Target, the HTH araC/xylS-type domain-containing protein from Halomonas sp. BC04: MSGAASSWQDLILFLIARHVSPTAAQEIGKFLLYHWDSRSQAPFVPFVPPTDHGDGTIRQLQEWLNARDTVDVSVDDLAHRCDLPRPTFYRRFKRATGYSPVHYLQQLRIEEAKRLLESTNEPVDDISWQVGYEETAAFRRVFKRITRLSPGEFRRKFRFPVSHRKSADINKG

Starting minibinder: GFFDDLAAFVRRFLRALEEEARPLGREDVERVGRFRERLDRLSRSRYGTPAARFRFFLAFLEENRGMLEALARRRAREAR

Predicted starting complex, target first:
Amino acid sequence: MSGAASSWQDLILFLIARHVSPTAAQEIGKFLLYHWDSRSQAPFVPFVPPTDHGDGTIRQLQEWLNARDTVDVSVDDLAHRCDLPRPTFYRRFKRATGYSPVHYLQQLRIEEAKRLLESTNEPVDDISWQVGYEETAAFRRVFKRITRLSPGEFRRKFRFPVSHRKSADINKG
Amino acid sequence: GFFDDLAAFVRRFLRALEEEARPLGREDVERVGRFRERLDRLSRSRYGTPAARFRFFLAFLEENRGMLEALARRRAREAR
């Protein structure tokens, strides 16, 4: 019987080695050793707002937002799509989701940025533009506030060898 | 690939965990079920990649280490 504080880590690594592969267990083990911080999980927690709140109009809007790139979506677009006056829309949206429409859109843009940082080698400036920020400085501030990491730190922390390509070695972009 | 294989593992693990949690009480079963639902919603988003889902799973395990320890103690008793 083990009394170690990291017992779930040992269990998971054992099960991954048996049911996925020893190589997968080794990669996850290295990640847990070098990059896991049990005191700060913000970079690991994605934006998954509630949809079971009972407001069908807001739920449909949330589904619409999840299906698309939000680079050019404004709060006014959201209110208009729901056929609601802005004050009514703002109140119902925040009541249902727990977020103001502005903060909700910020969260979505940061989640897309995380995806791009992990799956591509594109420069941070290009990523900021792709997710709807005119100024990279604003993007960096919001990213750090939400994830507690700079975009560069996030990329380095969550970059597994099999999930990225070195941009310096691929000079045909 | 690597994260796709991990995603399949995560789904199996969570189903097994939900069954194992039944003797611990309704709250633990509901907690696992709510997480499975959140993970499913994440998978339907543009940003719900297998890597993002696996990271979320790790955060869930840390948040619920008490439940996992209780299940481990129960299994140890059953092995006797």

All structures and binding outcomes here are computed predictions, with no experimental measurements behind them.

## Candidate 1: L6W

In the starting binder, our initial working design, L6 of helix 1 rests on target I16 and I28. Does L6W compromise recognition of the target?

Yes, predicted recognition suffers, so L6 stays. Tryptophan reaches the same two isoleucines while contacts shift elsewhere, which suggests that its bulk is awkward to accommodate.

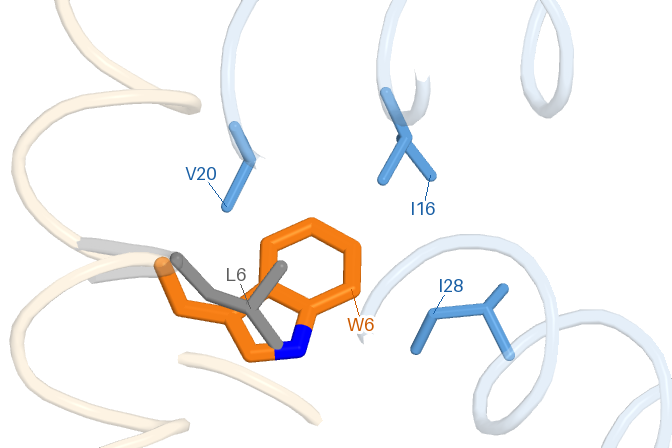
L6W beside target I16, V20 and I28, with the old side chain gray, the new one orange and target residues blue. Each close-up shows one of several predicted models, with close polar atoms joined by dashes; some don't hold up in repeat predictions, and the text doesn't count them.

## Candidate 2: L58A+E62D

On binder helix 3, L58 touches target W8, F31 and W36, while E62 hydrogen-bonds to target W8 and touches W36, S38 and Q41. Would L58A+E62D hurt how the binder sticks?

Yes, it is predicted to hurt, and neither mutation is kept. Alanine retains only target W36; aspartate touches both tryptophans and hydrogen-bonds to Q41. Shorter side chains probably cover this aromatic patch less well, though either mutation could be responsible.

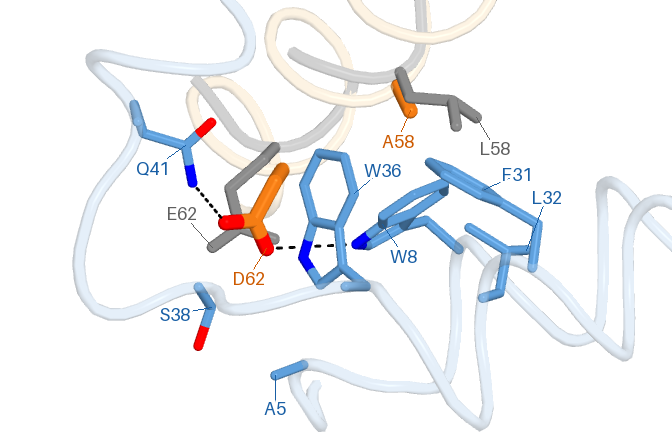
L58A+E62D with target residues including W8, F31, W36 and Q41.

## Candidate 3: L58D

Binder L58 lies among the rings of target W8, F31 and W36. Is L58D likely to hurt the interaction?

Yes, the predicted damage is large, and leucine stays. No reliable bound arrangement emerges, plausibly because burying a charge among aromatic rings costs too much.

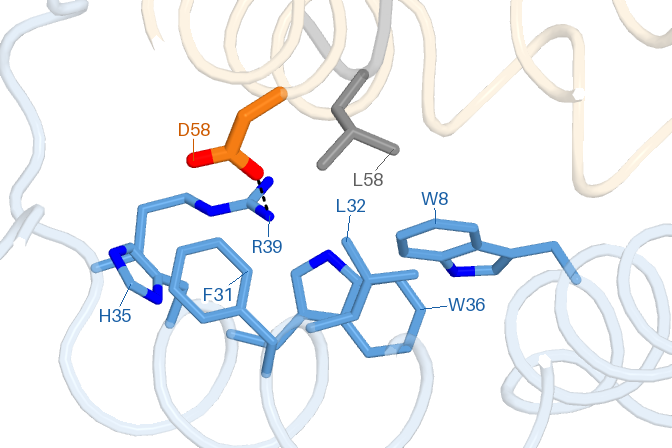
L58D with target residues including W8, F31, L32 and W36.

## Candidate 4: F9M+L42M

Binder F9, in helix 1, contacts target I12, L15, I16 and V20; binder L42, in helix 2, contacts target P46 and V48. What is the expected affinity change for F9M+L42M?

A large predicted decrease, so both are discarded. The binder cannot be placed with confidence. Flexible methionines may fit these hydrophobic patches poorly, but their separate effects are unknown.

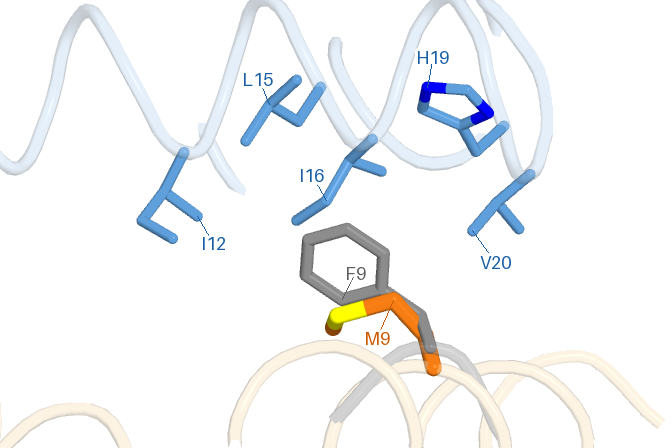
F9M laid onto the earlier design's pose, with target I12, L15, I16, H19 and V20.

## Candidate 5: R55F

R55, on binder helix 3, lies against target F44 and F158 and forms a salt bridge with E118. Judge R55F: does binding drop?

No, predicted binding climbs, and R55F joins the working design. Phenylalanine keeps target F44 and F158 and adds F31. A ring among these aromatic neighbors seems worth more than the lost salt bridge. Elsewhere, binder R38 gains a hydrogen bond to the backbone of target V48.

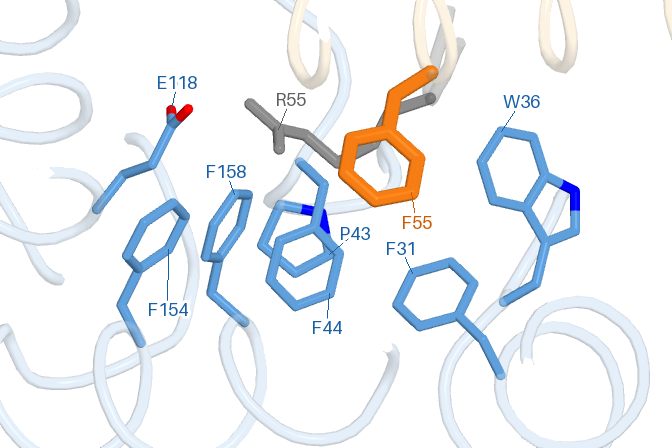
R55F with target residues including F31, F44, E118 and F158.

## Candidate 6: F2A

F2, near the start of binder helix 1, covers target A24, E27, I28, P161 and V162. Does F2A compromise recognition?

Yes, recognition is predicted to weaken, and F2 is retained. Alanine only grazes target E27. A methyl group is probably too small to span the surface that the ring covers.

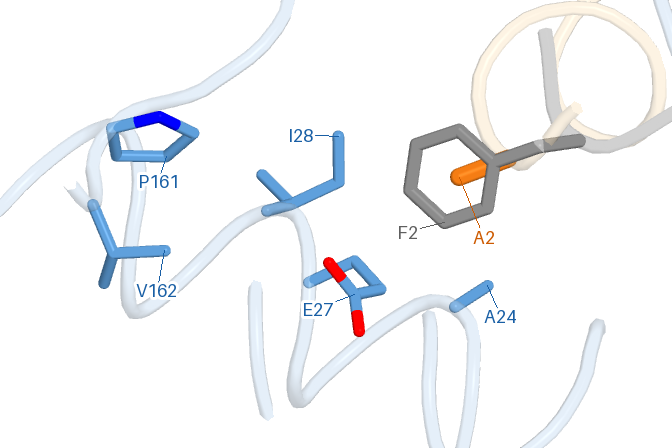
F2A with target A24, E27, I28, P161 and V162.

## Candidate 7: F54M+F57Q

On binder helix 3, F54 meets target I16 and I28, and F57 meets target I12. Would F54M+F57Q hurt the binder's grip?

Yes, it is predicted to hurt badly, so both rings stay. Methionine contacts target F31 instead, and glutamine finds no lasting partner. Losing these isoleucine contacts is a likely cause, though the blame cannot be divided between the mutations.

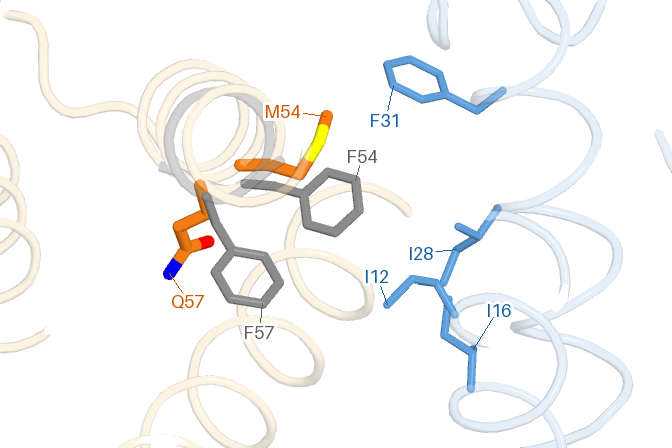
F54M+F57Q with target I12, I16, I28 and F31.

## Candidate 8: F9L

In the working design, F9 spans target I12, L15, I16, H19 and V20. Is F9L likely to hurt the interaction?

Yes, the modelled interaction weakens, and F9 remains. Leucine reaches only target V20. Hydrophobicity alone appears insufficient here, where a broad ring can touch successive turns of a target helix.

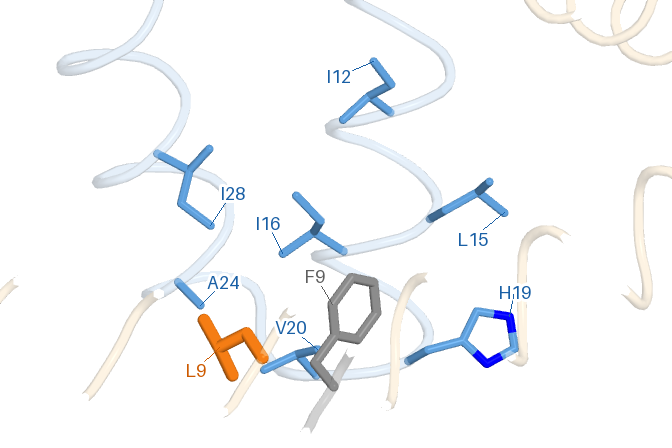
F9L with target residues including I12, L15, I16, H19 and V20.

## Candidate 9: R46D

Binder loop residue R46 touches target R68 and D69 and forms a salt bridge with E112. Its backbone hydrogen-bonds to target R115, whose positive charge sits near its own. What affinity change is expected for R46D?

A large predicted decrease, so arginine stays. Aspartate touches target R68 and hydrogen-bonds to the D69 backbone, but the salt bridge is gone. Pairing with target E112 probably matters more than relieving repulsion from R115.

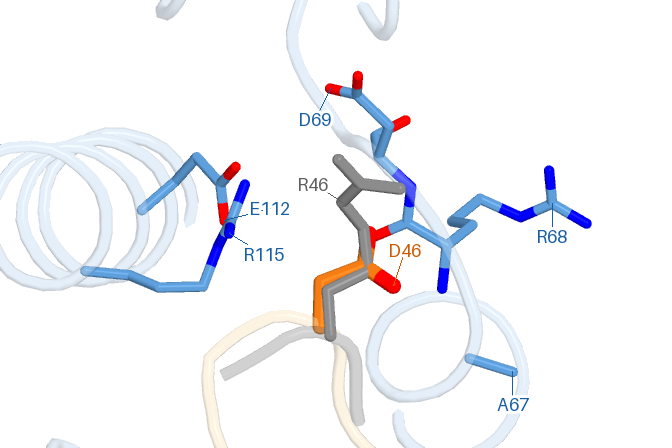
R46D with target A67, R68, D69, E112 and R115.

## Candidate 10: F54Y

Binder F54 sits against target I16 and I28, and tyrosine adds just a hydroxyl. Judge F54Y: does binding drop?

Yes, predicted binding drops sharply, and the mutation is discarded. The binder shifts, with tyrosine now against target F31, L32 and H35, and binder F2 loses target A24, E27 and I28. The original nonpolar site apparently has no room or partner for a hydroxyl.

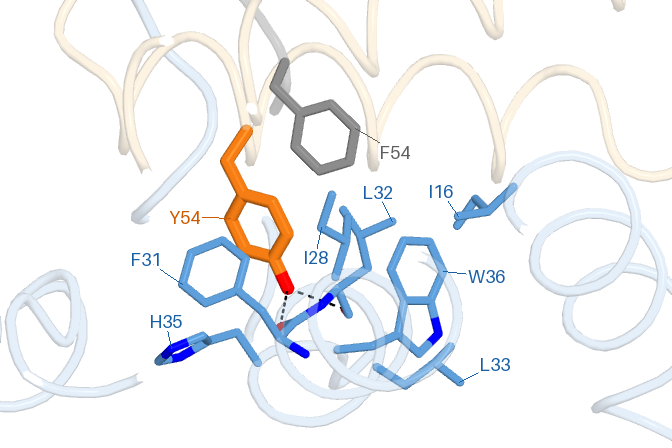
F54Y with target residues including I16, I28, F31, L32 and H35.

## Candidate 11: F2N+F54Y

Binder F2 and F54 share target I28, within a patch that includes I16 and A24. Does F2N+F54Y compromise recognition?

Yes, predicted recognition is severely compromised, and neither is kept. Asparagine makes no stable contact, tyrosine meets target F31, and the binder shifts again. F54Y alone already causes a large predicted loss, so the contribution of F2N is unclear.

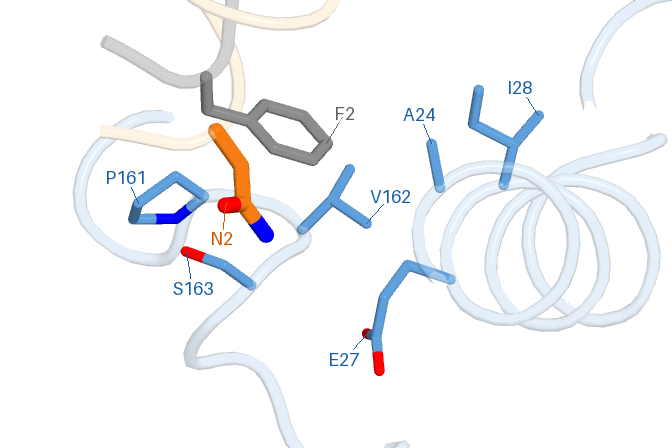
F2N with target residues including A24, E27, I28 and V162.

## Candidate 12: R38H

R38, on binder helix 2, touches target V48 and hydrogen-bonds to its backbone. Would R38H hurt how the binder sticks?

Yes, it is predicted to hurt greatly, so R38 stays. The bound position is too uncertain to read contacts from. Histidine may be too short to reach the backbone as arginine does.

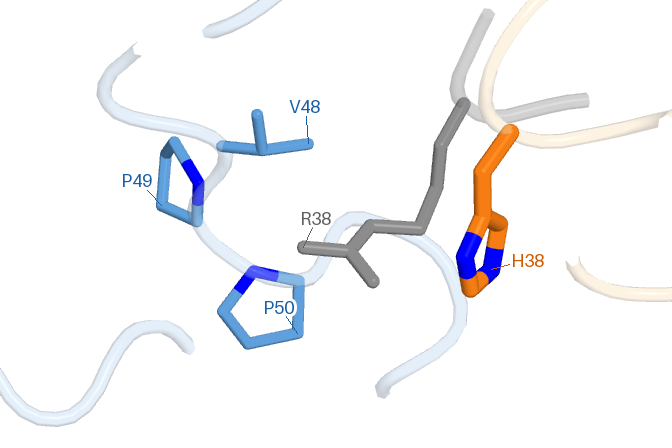
R38H with target V48, P49 and P50.

## Candidate 13: Y47R+L68Q

Binder loop residue Y47 touches target P46, L108 and E111 and hydrogen-bonds to the F47 backbone. L68, on binder helix 4, just brushes target W8. Is Y47R+L68Q likely to hurt the interaction?

No, it is predicted to help, and both mutations enter the working design. Arginine hydrogen-bonds to the backbones of target L65, N66 and R68 and lies along L108, E111 and E112. Glutamine settles against target W8, while binder L71 and R75 gain target L11. Arginine's hydrogen-bond donors and charge plausibly suit these backbone carbonyls and nearby glutamates, but neither mutation can be credited alone.

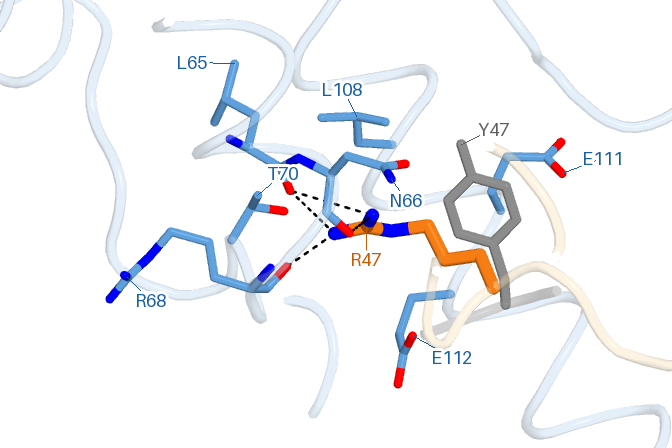
Y47R with target residues including L65, N66, R68, E111 and E112.

## Candidate 14: F56I

F56, on binder helix 3, covers P46 and V48 in a target loop. What is the expected affinity change for F56I?

A large predicted decrease, and F56 is retained. Isoleucine keeps only target P46, and binder R38 and R41 lose their hydrogen bonds to the loop's backbone. The ring may help hold this loop where the arginines can reach it.

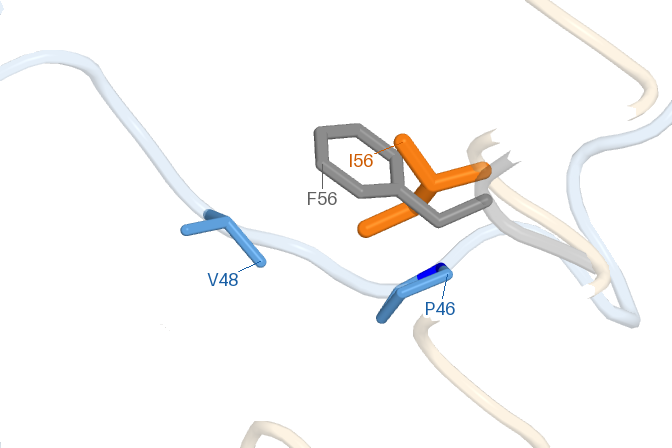
F56I with target P46 and V48.

## Candidate 15: F3V+R41L

F3, on binder helix 1, touches target F160. R41, on binder helix 2, contacts target T51 and N66 and hydrogen-bonds to the P49 backbone. Judge F3V+R41L: does binding drop?

No, predicted binding holds about steady, and the working design is unchanged. Valine meets target V162, leucine skims T51, and binder R47 gains a salt bridge with target E112. These positions may be tolerant, or gains may offset losses.

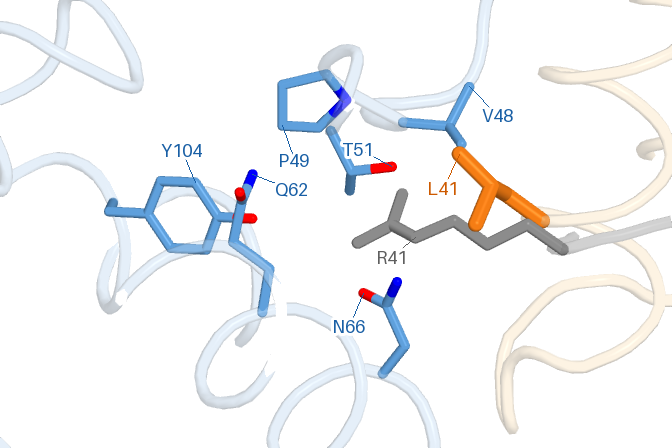
R41L with target residues including P49, T51 and N66.

## Candidate 16: E78R

E78, on binder helix 4, forms a salt bridge with target R18 and a hydrogen bond with H19. Does E78R compromise recognition?

Yes, computed recognition declines, so glutamate stays. Arginine holds no consistent contact with the target. The charge reversal probably turns attraction to target R18 into repulsion.

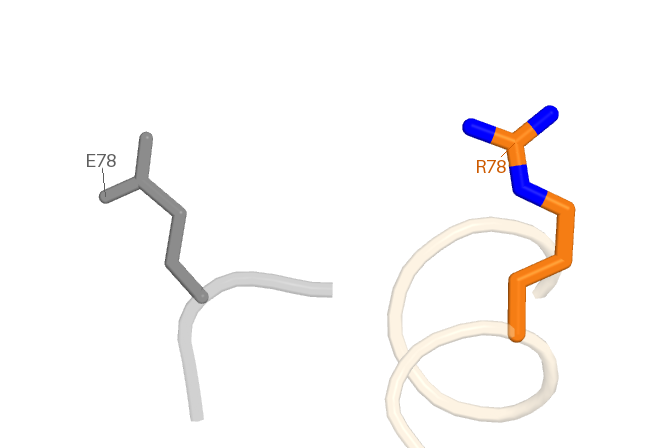
E78R with the old binder laid onto the new pose, and no target residue close enough to be drawn.

## Candidate 17: L42P+E78L

Binder L42 rests on target P46 and V48, while binder E78 pairs with target R18 and H19. Would L42P+E78L hurt the binder's hold?

Yes, it is predicted to hurt severely, and both are discarded. No dependable complex emerges. Proline may disrupt helix 2 and leucine cannot form a salt bridge, but their individual costs are unresolved.

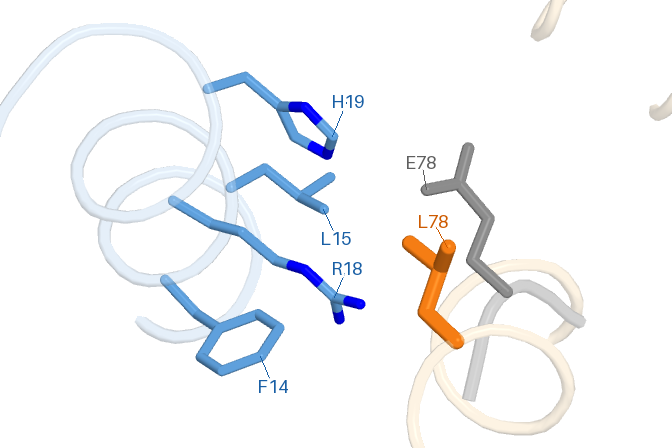
E78L with target F14, L15, R18 and H19.

## What this target wants

The best design carries Y47R+R55F+L68Q and is predicted to bind far better than the start, with a confidently modelled interface.

Its sequence: GFFDDLAAFVRRFLRALEEEARPLGREDVERVGRFRERLDRLSRSRRGTPAARFFFFLAFLEENRGMQEALARRRAREAR

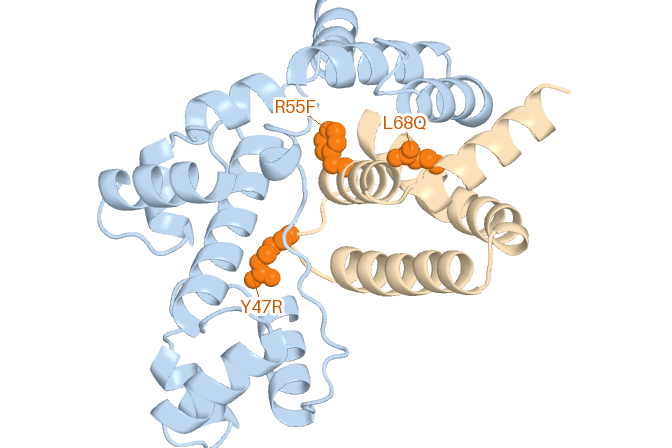
The final complex, with the target pale blue, the binder pale orange and the side chains changed by Y47R, R55F and L68Q as orange spheres.

The predictions favor a broad hydrophobic face on binder helices 1 and 3. Phenylalanines at binder positions 2, 9 and 54 cover the target surface around I12, I16 and I28. Binder F55 and L58 suit the target's aromatic cluster, and binder F56 covers target P46 and V48.

Around that face, they favor long polar side chains with specific partners: binder R38 for the backbone of target V48, binder R46 for target E112, and binder E78 for target R18 and H19. Binder R47 and Q68 are favored as a pair, while positions 3 and 41 appear more forgiving when changed together.

They argue against shrinking the binder's rings at 2, 9 or 56, adding bulk at 6 or a hydroxyl at 54, placing an acid at 58, shortening R38, and reversing the charge at 46 or 78.